The target is an ASCH domain-containing protein from Alphaproteobacteria, and the sequence shown may be a single domain of it. The binding site combines strand residues with a neighboring helix.

Target sequence: MKSGKKDIELRLYDDKRKLIQIGDMIEFANFSDSRNTFCAEVVALHRAADFASLCQKIDCRRAGMESPEELIKVLAEFYPAERQKEFGVVGIEVKREE

Starting antibody Fv: VH: QVQLQESGPELVKPGASVKISCKASGYTLKYYGDSWVKQSNGKSLEWIGIIRSHNGYTNYNQKFKGKATLTVDQASSTAYMQLNSLTSEDSAVYYCVRTELLGKRPIYWGQGTTLTVSS VL: DIVLTQSPSSIYASLGERVTLTCKASQDNNVVVNWFQQKPGKSPKTLIYRNSDLMDGVPSRFSGGGSGQDYSLTISSLEFEDIGIYYCLQTVYYPWTFGGGTRLEIK

This is the structural model for those sequences.
Amino acid sequence: MKSGKKDIELRLYDDKRKLIQIGDMIEFANFSDSRNTFCAEVVALHRAADFASLCQKIDCRRAGMESPEELIKVLAEFYPAERQKEFGVVGIEVKREE
Amino acid sequence: QVQLQESGPELVKPGASVKISCKASGYTLKYYGDSWVKQSNGKSLEWIGIIRSHNGYTNYNQKFKGKATLTVDQASSTAYMQLNSLTSEDSAVYYCVRTELLGKRPIYWGQGTTLTVSS
Amino acid sequence: DIVLTQSPSSIYASLGERVTLTCKASQDNNVVVNWFQQKPGKSPKTLIYRNSDLMDGVPSRFSGGGSGQDYSLTISSLEFEDIGIYYCLQTVYYPWTFGGGTRLEIK
């Protein structure tokens, strides 16, 4: 997050994510140790119909992907196209608390 | 469970400034937003702005930029709103509205501060 | 700015009746709506936050729901203490915006 390489989290815009508000603090688990967490502040919500459309709004490298093609392929494995169509998608832009 | 206590009523002259406080008791929150709301004539509600406790970030309703300045003392769980260059149009009840920012984000209201600007 | 339109502006209902208030957002941004009650001469009291979550101490006869542009507050069985003005508030986007209120009275 501080490096400026990854500061957007990608999710389906499901019922849980529809409750996120700008200014919310979100607690994230460390990938290597789920007990080690950090907090980040929501600064923007980037909505789109699917991840392909989202890539036209945001730089995919901010979400940790090398290219739009990689992003679409990788996320389709976690979020099938019919789920994206049902809920839409969201890029949650955060600023990590120092 | 959280109780918000605002400073008491203010009677001031046009052109003056006033600083209204909002202190939480019973529970101390690490991450909160303190918003301020103006209620005119017991009905019309307007959001003035918000300050976040942990970093001092502010966002103001454009209508109140230059009129209101928000500050916070994190150590005492006290937020402040200063209103400048007062006119009779600033006469209203002002509420602090506190939101926990982590977790389920419940919303608490202060008891209100009546401001009267008399010419 | 998100405009919230509450309807009806006034409700006259009998004790024990089911009462539903509505709050419509001007845009399909799927805002998060909070509901608060204000009795004459008193400060506001939040009843519902996050569309449907009850604040502690709020009676279970109150419920909230909705999504997209359409949100509602329901009182399953009206009680005398429920008289007052009810407002919706959205908190997703700045500036925060309020509905115009619904006045609830008992016949």
């Amino acid at each position: 997050m501080k490096s400026g390489k990854k500061d957007i989290e990608l999710r389906l815009y499901d019922d849980k994510r529809k409750l996120i508000q700008i200014g919310d603090m979100i607690e994230f688990a460390n990938f290597s140790d789920s007990r080690n967490t950090f907090c980040a502040e929501v600064v923007a919500l980037h909505r789109a119909a699917d991840f392909a459309s989202l890539c036209q709004k945001i730089d995919c490298r901010r979400a940790g992907m090398e290219s739009p093609e990689e992003l679409i392929k990788v996320l389709a494995e976690f979020y099938p196209a019919e789920r994206q169509k049902e809920f839409g998608v969201v890029g949650i832009e955060v600023k990590r608390e120092e | 469970q959280v109780q918000l206590q605002e400073s008491g009523p203010e009677l001031v002259k046009p052109g003056a400034s006033v600083k209204i406080s909002c202190k939480a008791s019973g529970y101390t929150l690490k991450y909160y937003g303190d918003s301020w709301v103006k209620q005119s004539n017991g009905k019309s509600l307007e959001w003035i702005g918000i300050i976040r406790s942990h970093n001092g970030y502010t966002n103001y309703n454009q209508k109140f930029k230059g009129k209101a300045t928000l500050t916070v003392d994190q150590a005492s769980s006290t937020a402040y709103m200063q209103l400048n260059s007062l006119t009779s149009e600033d006469s209203a009840v002002y509420y602090c509205v506190r939101t926990e920012l982590l977790g389920k984000r419940p919303i608490y209201w202060g008891q209100g501060t009546t401001l009267t600007v008399s010419s | 700015d998100i405009v919230l339109t509450q309807s009806p502006s006034s409700i006259y209902a009998s004790l024990g009746e089911r009462v539903t208030l509505t709050c419509k957002a001007s845009q399909d941004n799927n805002v998060v709506v909070n509901w608060f009650q204000q009795k004459p001469g008193k400060s506001p009291k939040t009843l519902i936050y996050r569309n449907s979550d009850l604040m502690d101490g709020v009676p279970s006869r109150f419920s909230g729901g909705g999504s997209g542009q359409d949100y509602s507050l329901t009182i399953s069985s009206l009680e005398f203490e429920d008289i007052g003005i009810y407002y919706c508030l959205q908190t997703v986007y700045y500036p925060w915006t309020f509905g115009g209120g619904t006045r609830l009275e008992i016949k």

Binder residues carry H: or L: for the heavy or light chain and are numbered sequentially along each; unprefixed residues belong to the target. All structures and outcomes are computed predictions, and none comes from an assay.

In the starting model, H:Y31 lies against M25, C39 and E97, while CDR-H2 gathers around E41. CDR-H3 makes a main-chain hydrogen bond with M25 and a salt bridge from H:R105 to D24. The light chain covers helical K18 and L19.

The first mutant is H:L102M+L:V32A+L:T91S. Originally, H:L102 rests on M25 and I26, L:V32 contacts L19, and L:T91 grazes Q21. The predicted effect is that binding gets neither stronger nor weaker, so the starting design stays. H:M102 meets M25 and C39, and both new light-chain residues only brush Q21. Opposing effects could be hidden in the combination.

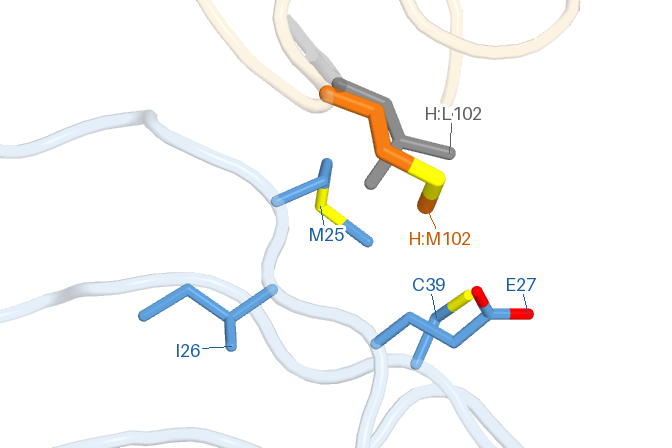
H:L102M, with the old side chain in gray, the new one in orange, and target M25, I26, E27 and C39 in blue. Only one of the repeated predictions is pictured each time, with dashes for its possible hydrogen bonds; the text counts only contacts that most of the models share.

L:N51E places an acid at a CDR-L2 position that skims L19. Predicted affinity stays level, and the substitution is not kept. The glutamate finds no stable partner, suggesting a peripheral position.

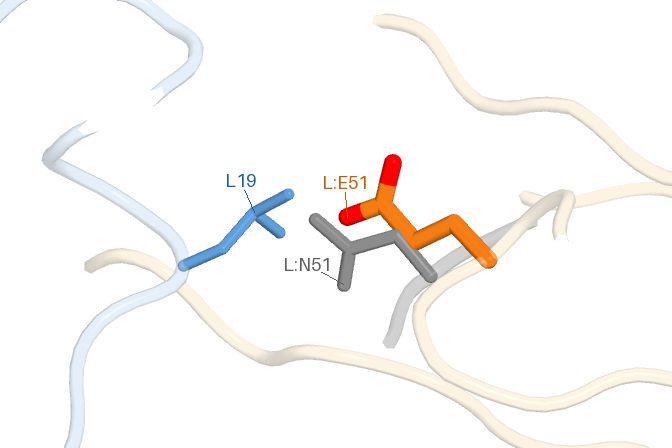
L:N51E beside target L19.

H:L102V shortens the CDR-H3 leucine lying on M25 and I26. This mutant is predicted to bind more weakly than the starting design and is dropped. It has no reliably modelled placement; valine's branching next to the backbone may suit this loop poorly.

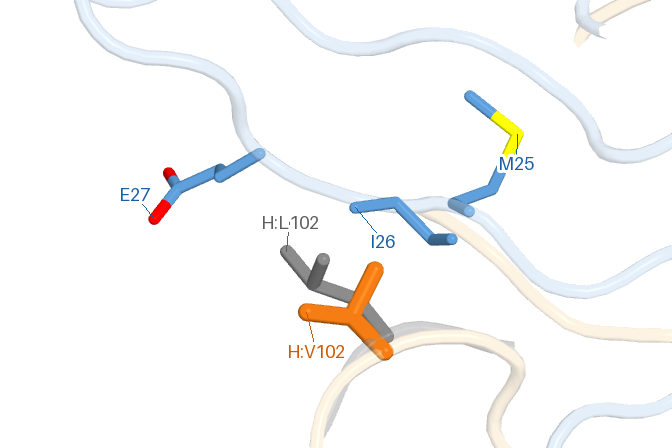
H:L102V with target M25, I26 and E27.

H:L102S exchanges the same leucine, against M25 and I26, for a small polar residue. Predicted affinity increases greatly, making this the best design so far. Serine scarcely reaches M25, but the surrounding contacts shift. H:R105 moves its hydrogen bond from the L19 backbone to that of I22, L:V92 forms a main-chain hydrogen bond with I22, and L:Y93 settles against I22. Packing of H:Y31 on C39 and of H:R105 on D24 is lost. Removing leucine may let the Fv seat better around I22.

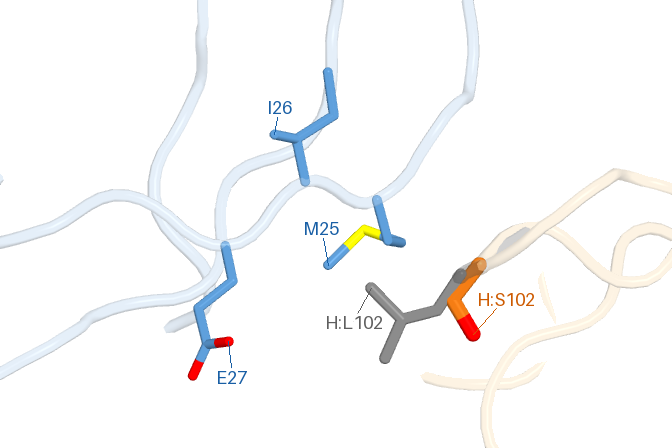
H:L102S with target M25, I26 and E27.

On this background, L:V92N puts an amide in place of the CDR-L3 valine that contacts Q21 and bonds to the I22 backbone. The binder is predicted to hold the target far less tightly, so valine stays. No dependable complex emerges. The nonpolar side chain may help position the main chain for its hydrogen bond.

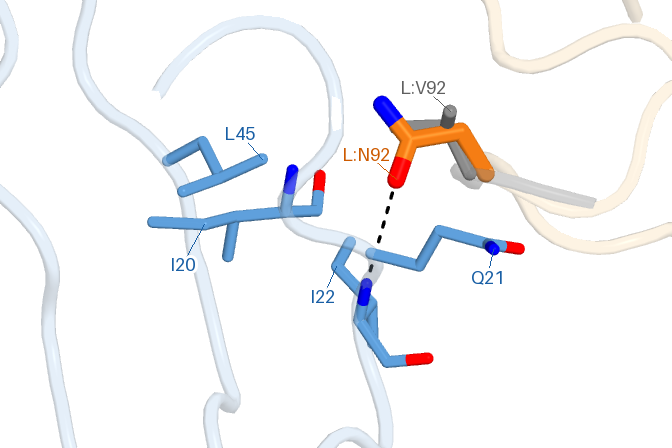
L:V92N near target I20, Q21, I22 and L45.

H:R52K retains the positive charge of the CDR-H2 residue salt-bridged to E41. If it is introduced, binding is expected to weaken sharply, and it is not adopted. The binding geometry becomes uncertain. Charge alone seems insufficient, perhaps because lysine lacks arginine's flat array of hydrogen-bond donors.

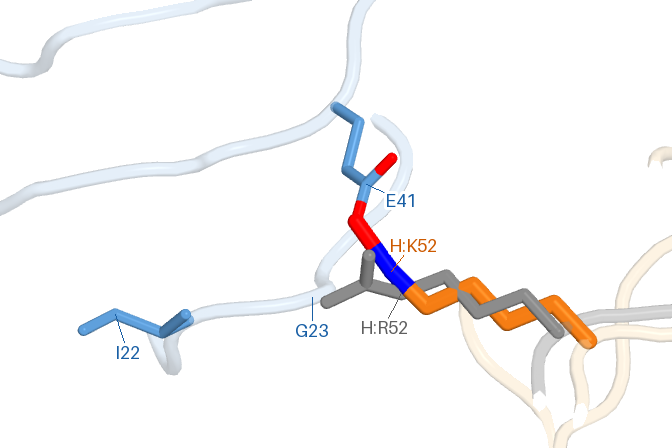
H:R52K near target I22, G23 and E41.

H:Y31N removes the CDR-H1 ring that lies against M25 and E97 and hydrogen bonds to E97. The predicted effect is much weaker binding, so tyrosine stays. The mutant cannot be placed with confidence. Asparagine is probably too short to supply both the packing and the polar contact.

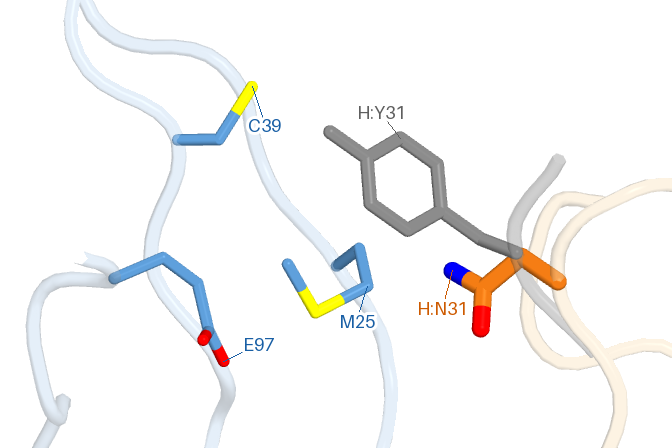
H:Y31N with target M25, C39 and E97.

H:N55Y+L:V32F+L:V92I enlarges three residues: H:N55, which bonds to E41 in the starting model; L:V32, on L19 and Q21; and L:V92, on Q21 and the I22 backbone. Computed affinity falls steeply, and the set is discarded. No trustworthy arrangement results. Crowding is plausible, but no single substitution can be blamed.

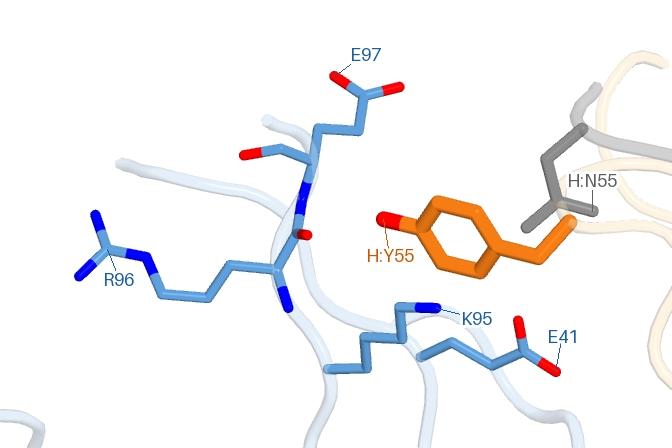
H:N55Y near target E41, K95, R96 and E97.

H:H54Y gives a larger ring to the CDR-H2 residue resting on M25. This mutant is predicted to bind more strongly than the best design so far, and the substitution is carried forward with H:L102S. Tyrosine keeps the M25 contact and extends to E97, while H:Y31 regains C39. Broader coverage of this patch probably accounts for the gain.

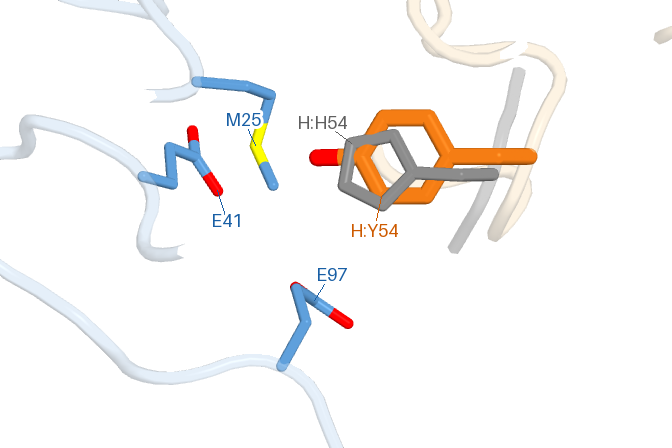
H:H54Y with target M25, E41 and E97.

H:R52H replaces the arginine that lies against E41 and pairs with its charge. Predicted affinity matches the best design so far, which is left unchanged. Histidine hydrogen bonds to E41 and contacts G23. H:N55 gains a hydrogen bond to E41 and H:R105 one to the Q21 backbone, while the L:N29 backbone loses its bond to R47. Hydrogen bonds can apparently stand in for the salt bridge.

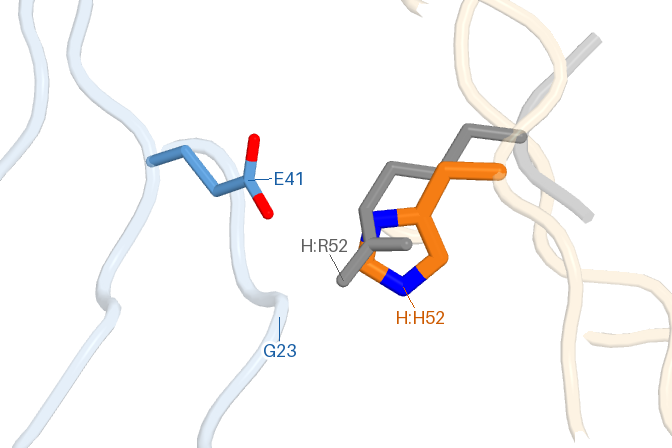
H:R52H beside target G23 and E41.

H:L101A trims a CDR-H3 residue whose contact is a main-chain hydrogen bond with M25. With it, the binder is predicted to bind far less tightly, so the substitution is rejected. Its placement is unresolved. The original contact does not explain this, since alanine can make the same bond; a larger side chain may support the loop's shape.

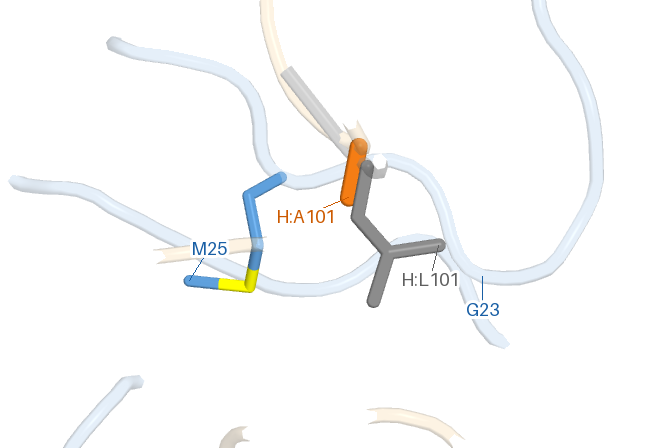
H:L101A beside target G23 and M25.

H:R52F puts a nonpolar ring where arginine forms the salt bridge with E41. If it is introduced, binding is expected to weaken greatly, and it is set aside. No convincing complex is obtained. Unlike histidine, phenylalanine cannot donate a hydrogen bond, which probably leaves the carboxylate poorly satisfied.

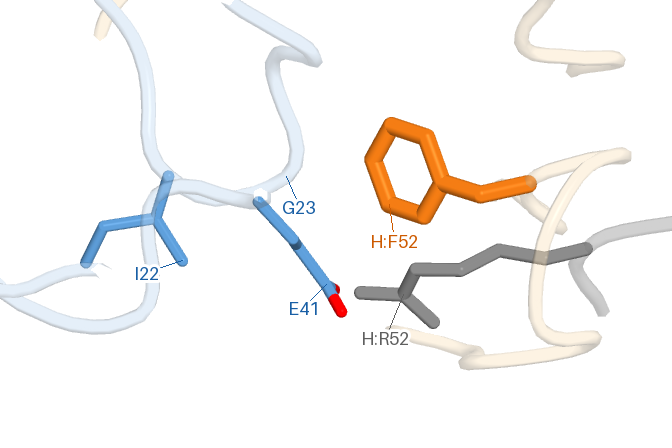
H:R52F near target I22, G23 and E41.

L:Y93F removes the hydroxyl from the CDR-L3 tyrosine lying on I22. The computed effect is that binding gets much weaker, and tyrosine is retained. Phenylalanine still rests on I22, so the contacts do not explain the loss.

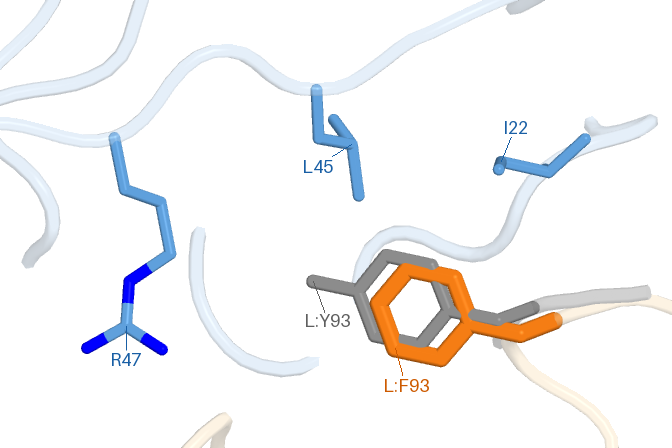
L:Y93F with target I22, L45 and R47.

H:R52H+H:L101M+H:S102M changes the salt-bridge partner of E41, the leucine bonded to the M25 backbone, and the serine that grazes M25. Predicted affinity rises, and all three substitutions enter the best design so far. H:H52 and H:N55 hydrogen bond to E41. H:M101 keeps the main-chain bond and adds contact with G23, and H:M102 lies against M25, although H:Y31 loses C39. Because H:R52H alone is neutral, packing by the flexible methionines may contribute, but their individual roles and any dependence on histidine are unresolved.

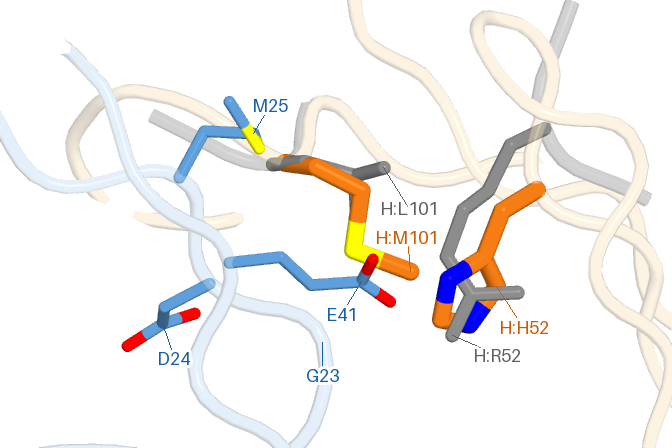
H:R52H+H:L101M with target G23, D24, M25 and E41.

H:M102I introduces a branched side chain where the new methionine meets M25. This mutant is expected to show weaker binding, so methionine stays. Isoleucine still contacts M25, and H:R105 gains a bond to the Q21 backbone, but a salt bridge from H:K30 to E97 disappears. As with valine here, branching near the backbone may alter how the loop sits.

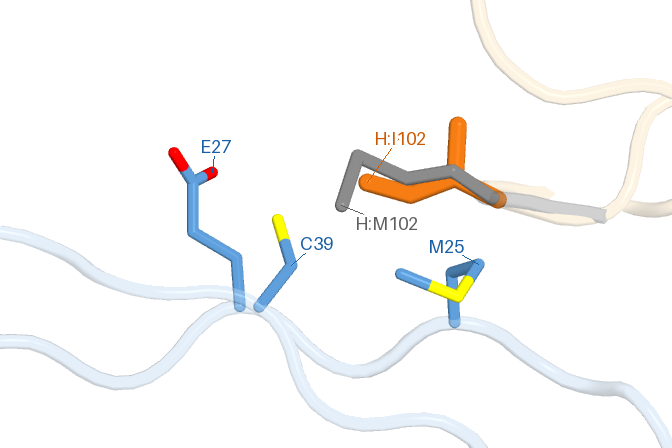
H:M102I with target M25, E27 and C39.

H:Y54R puts a positive charge in place of the ring that now covers M25, E41 and E97 and hydrogen bonds to E41. Modelled affinity decreases, and tyrosine is kept. Arginine forms a salt bridge with E97 but gives up the ring's other contacts, and both H:K30 and H:Y31 lose their hold on E97. The new ion pair seems to displace more than it adds.

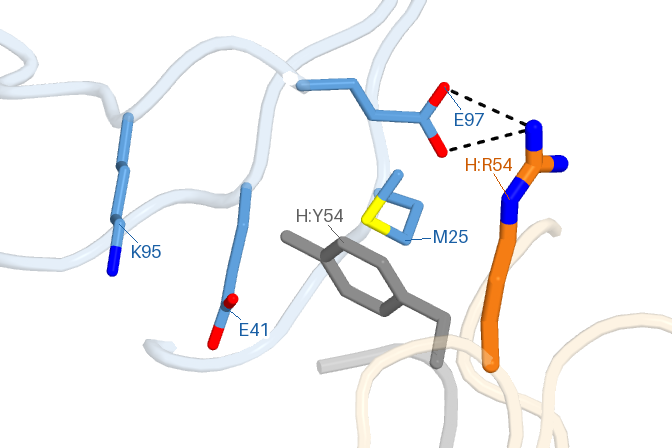
H:Y54R with target M25, E41, K95 and E97.

The best design overall carries H:R52H+H:H54Y+H:L101M+H:L102M and an unchanged light chain. Its interface is modelled with confidence, and it is predicted to bind far better than the starting Fv.

Final sequence: VH: QVQLQESGPELVKPGASVKISCKASGYTLKYYGDSWVKQSNGKSLEWIGIIHSYNGYTNYNQKFKGKATLTVDQASSTAYMQLNSLTSEDSAVYYCVRTEMMGKRPIYWGQGTTLTVSS VL: DIVLTQSPSSIYASLGERVTLTCKASQDNNVVVNWFQQKPGKSPKTLIYRNSDLMDGVPSRFSGGGSGQDYSLTISSLEFEDIGIYYCLQTVYYPWTFGGGTRLEIK

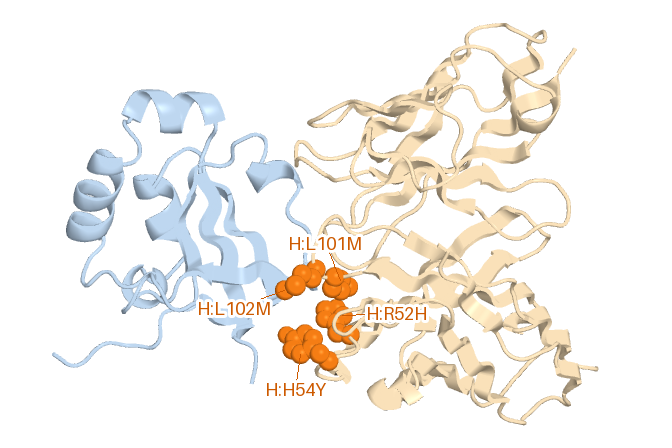
The final complex, with the target in pale blue, the binder in pale orange, and side chains that differ from the start as orange spheres.

The predictions favor a binder that makes main-chain hydrogen bonds to I22 and M25 through L:V92 and H:101, with H:R105 engaging D24 and the I22 backbone. They favor tyrosines at H:31 and H:54 over M25 and E97, alongside the H:K30 salt bridge. Opposite E41, H:52 does best with a planar hydrogen-bond donor, histidine or arginine. H:101 suits a long nonpolar side chain, while H:102 suits an unbranched one: serine, or methionine in company with H:H52 and H:M101. In the light chain, L:V92 on Q21 and L:Y93 on I22 and L45 are worth preserving, including the tyrosine's hydroxyl.

The predictions disfavor valine or isoleucine at H:102, alanine at H:101, lysine or phenylalanine at H:52, asparagine at H:31 or L:92, and simultaneous enlargement of H:55, L:32 and L:92. Despite the nearby acids, they also disfavor trading the ring at H:54 for arginine.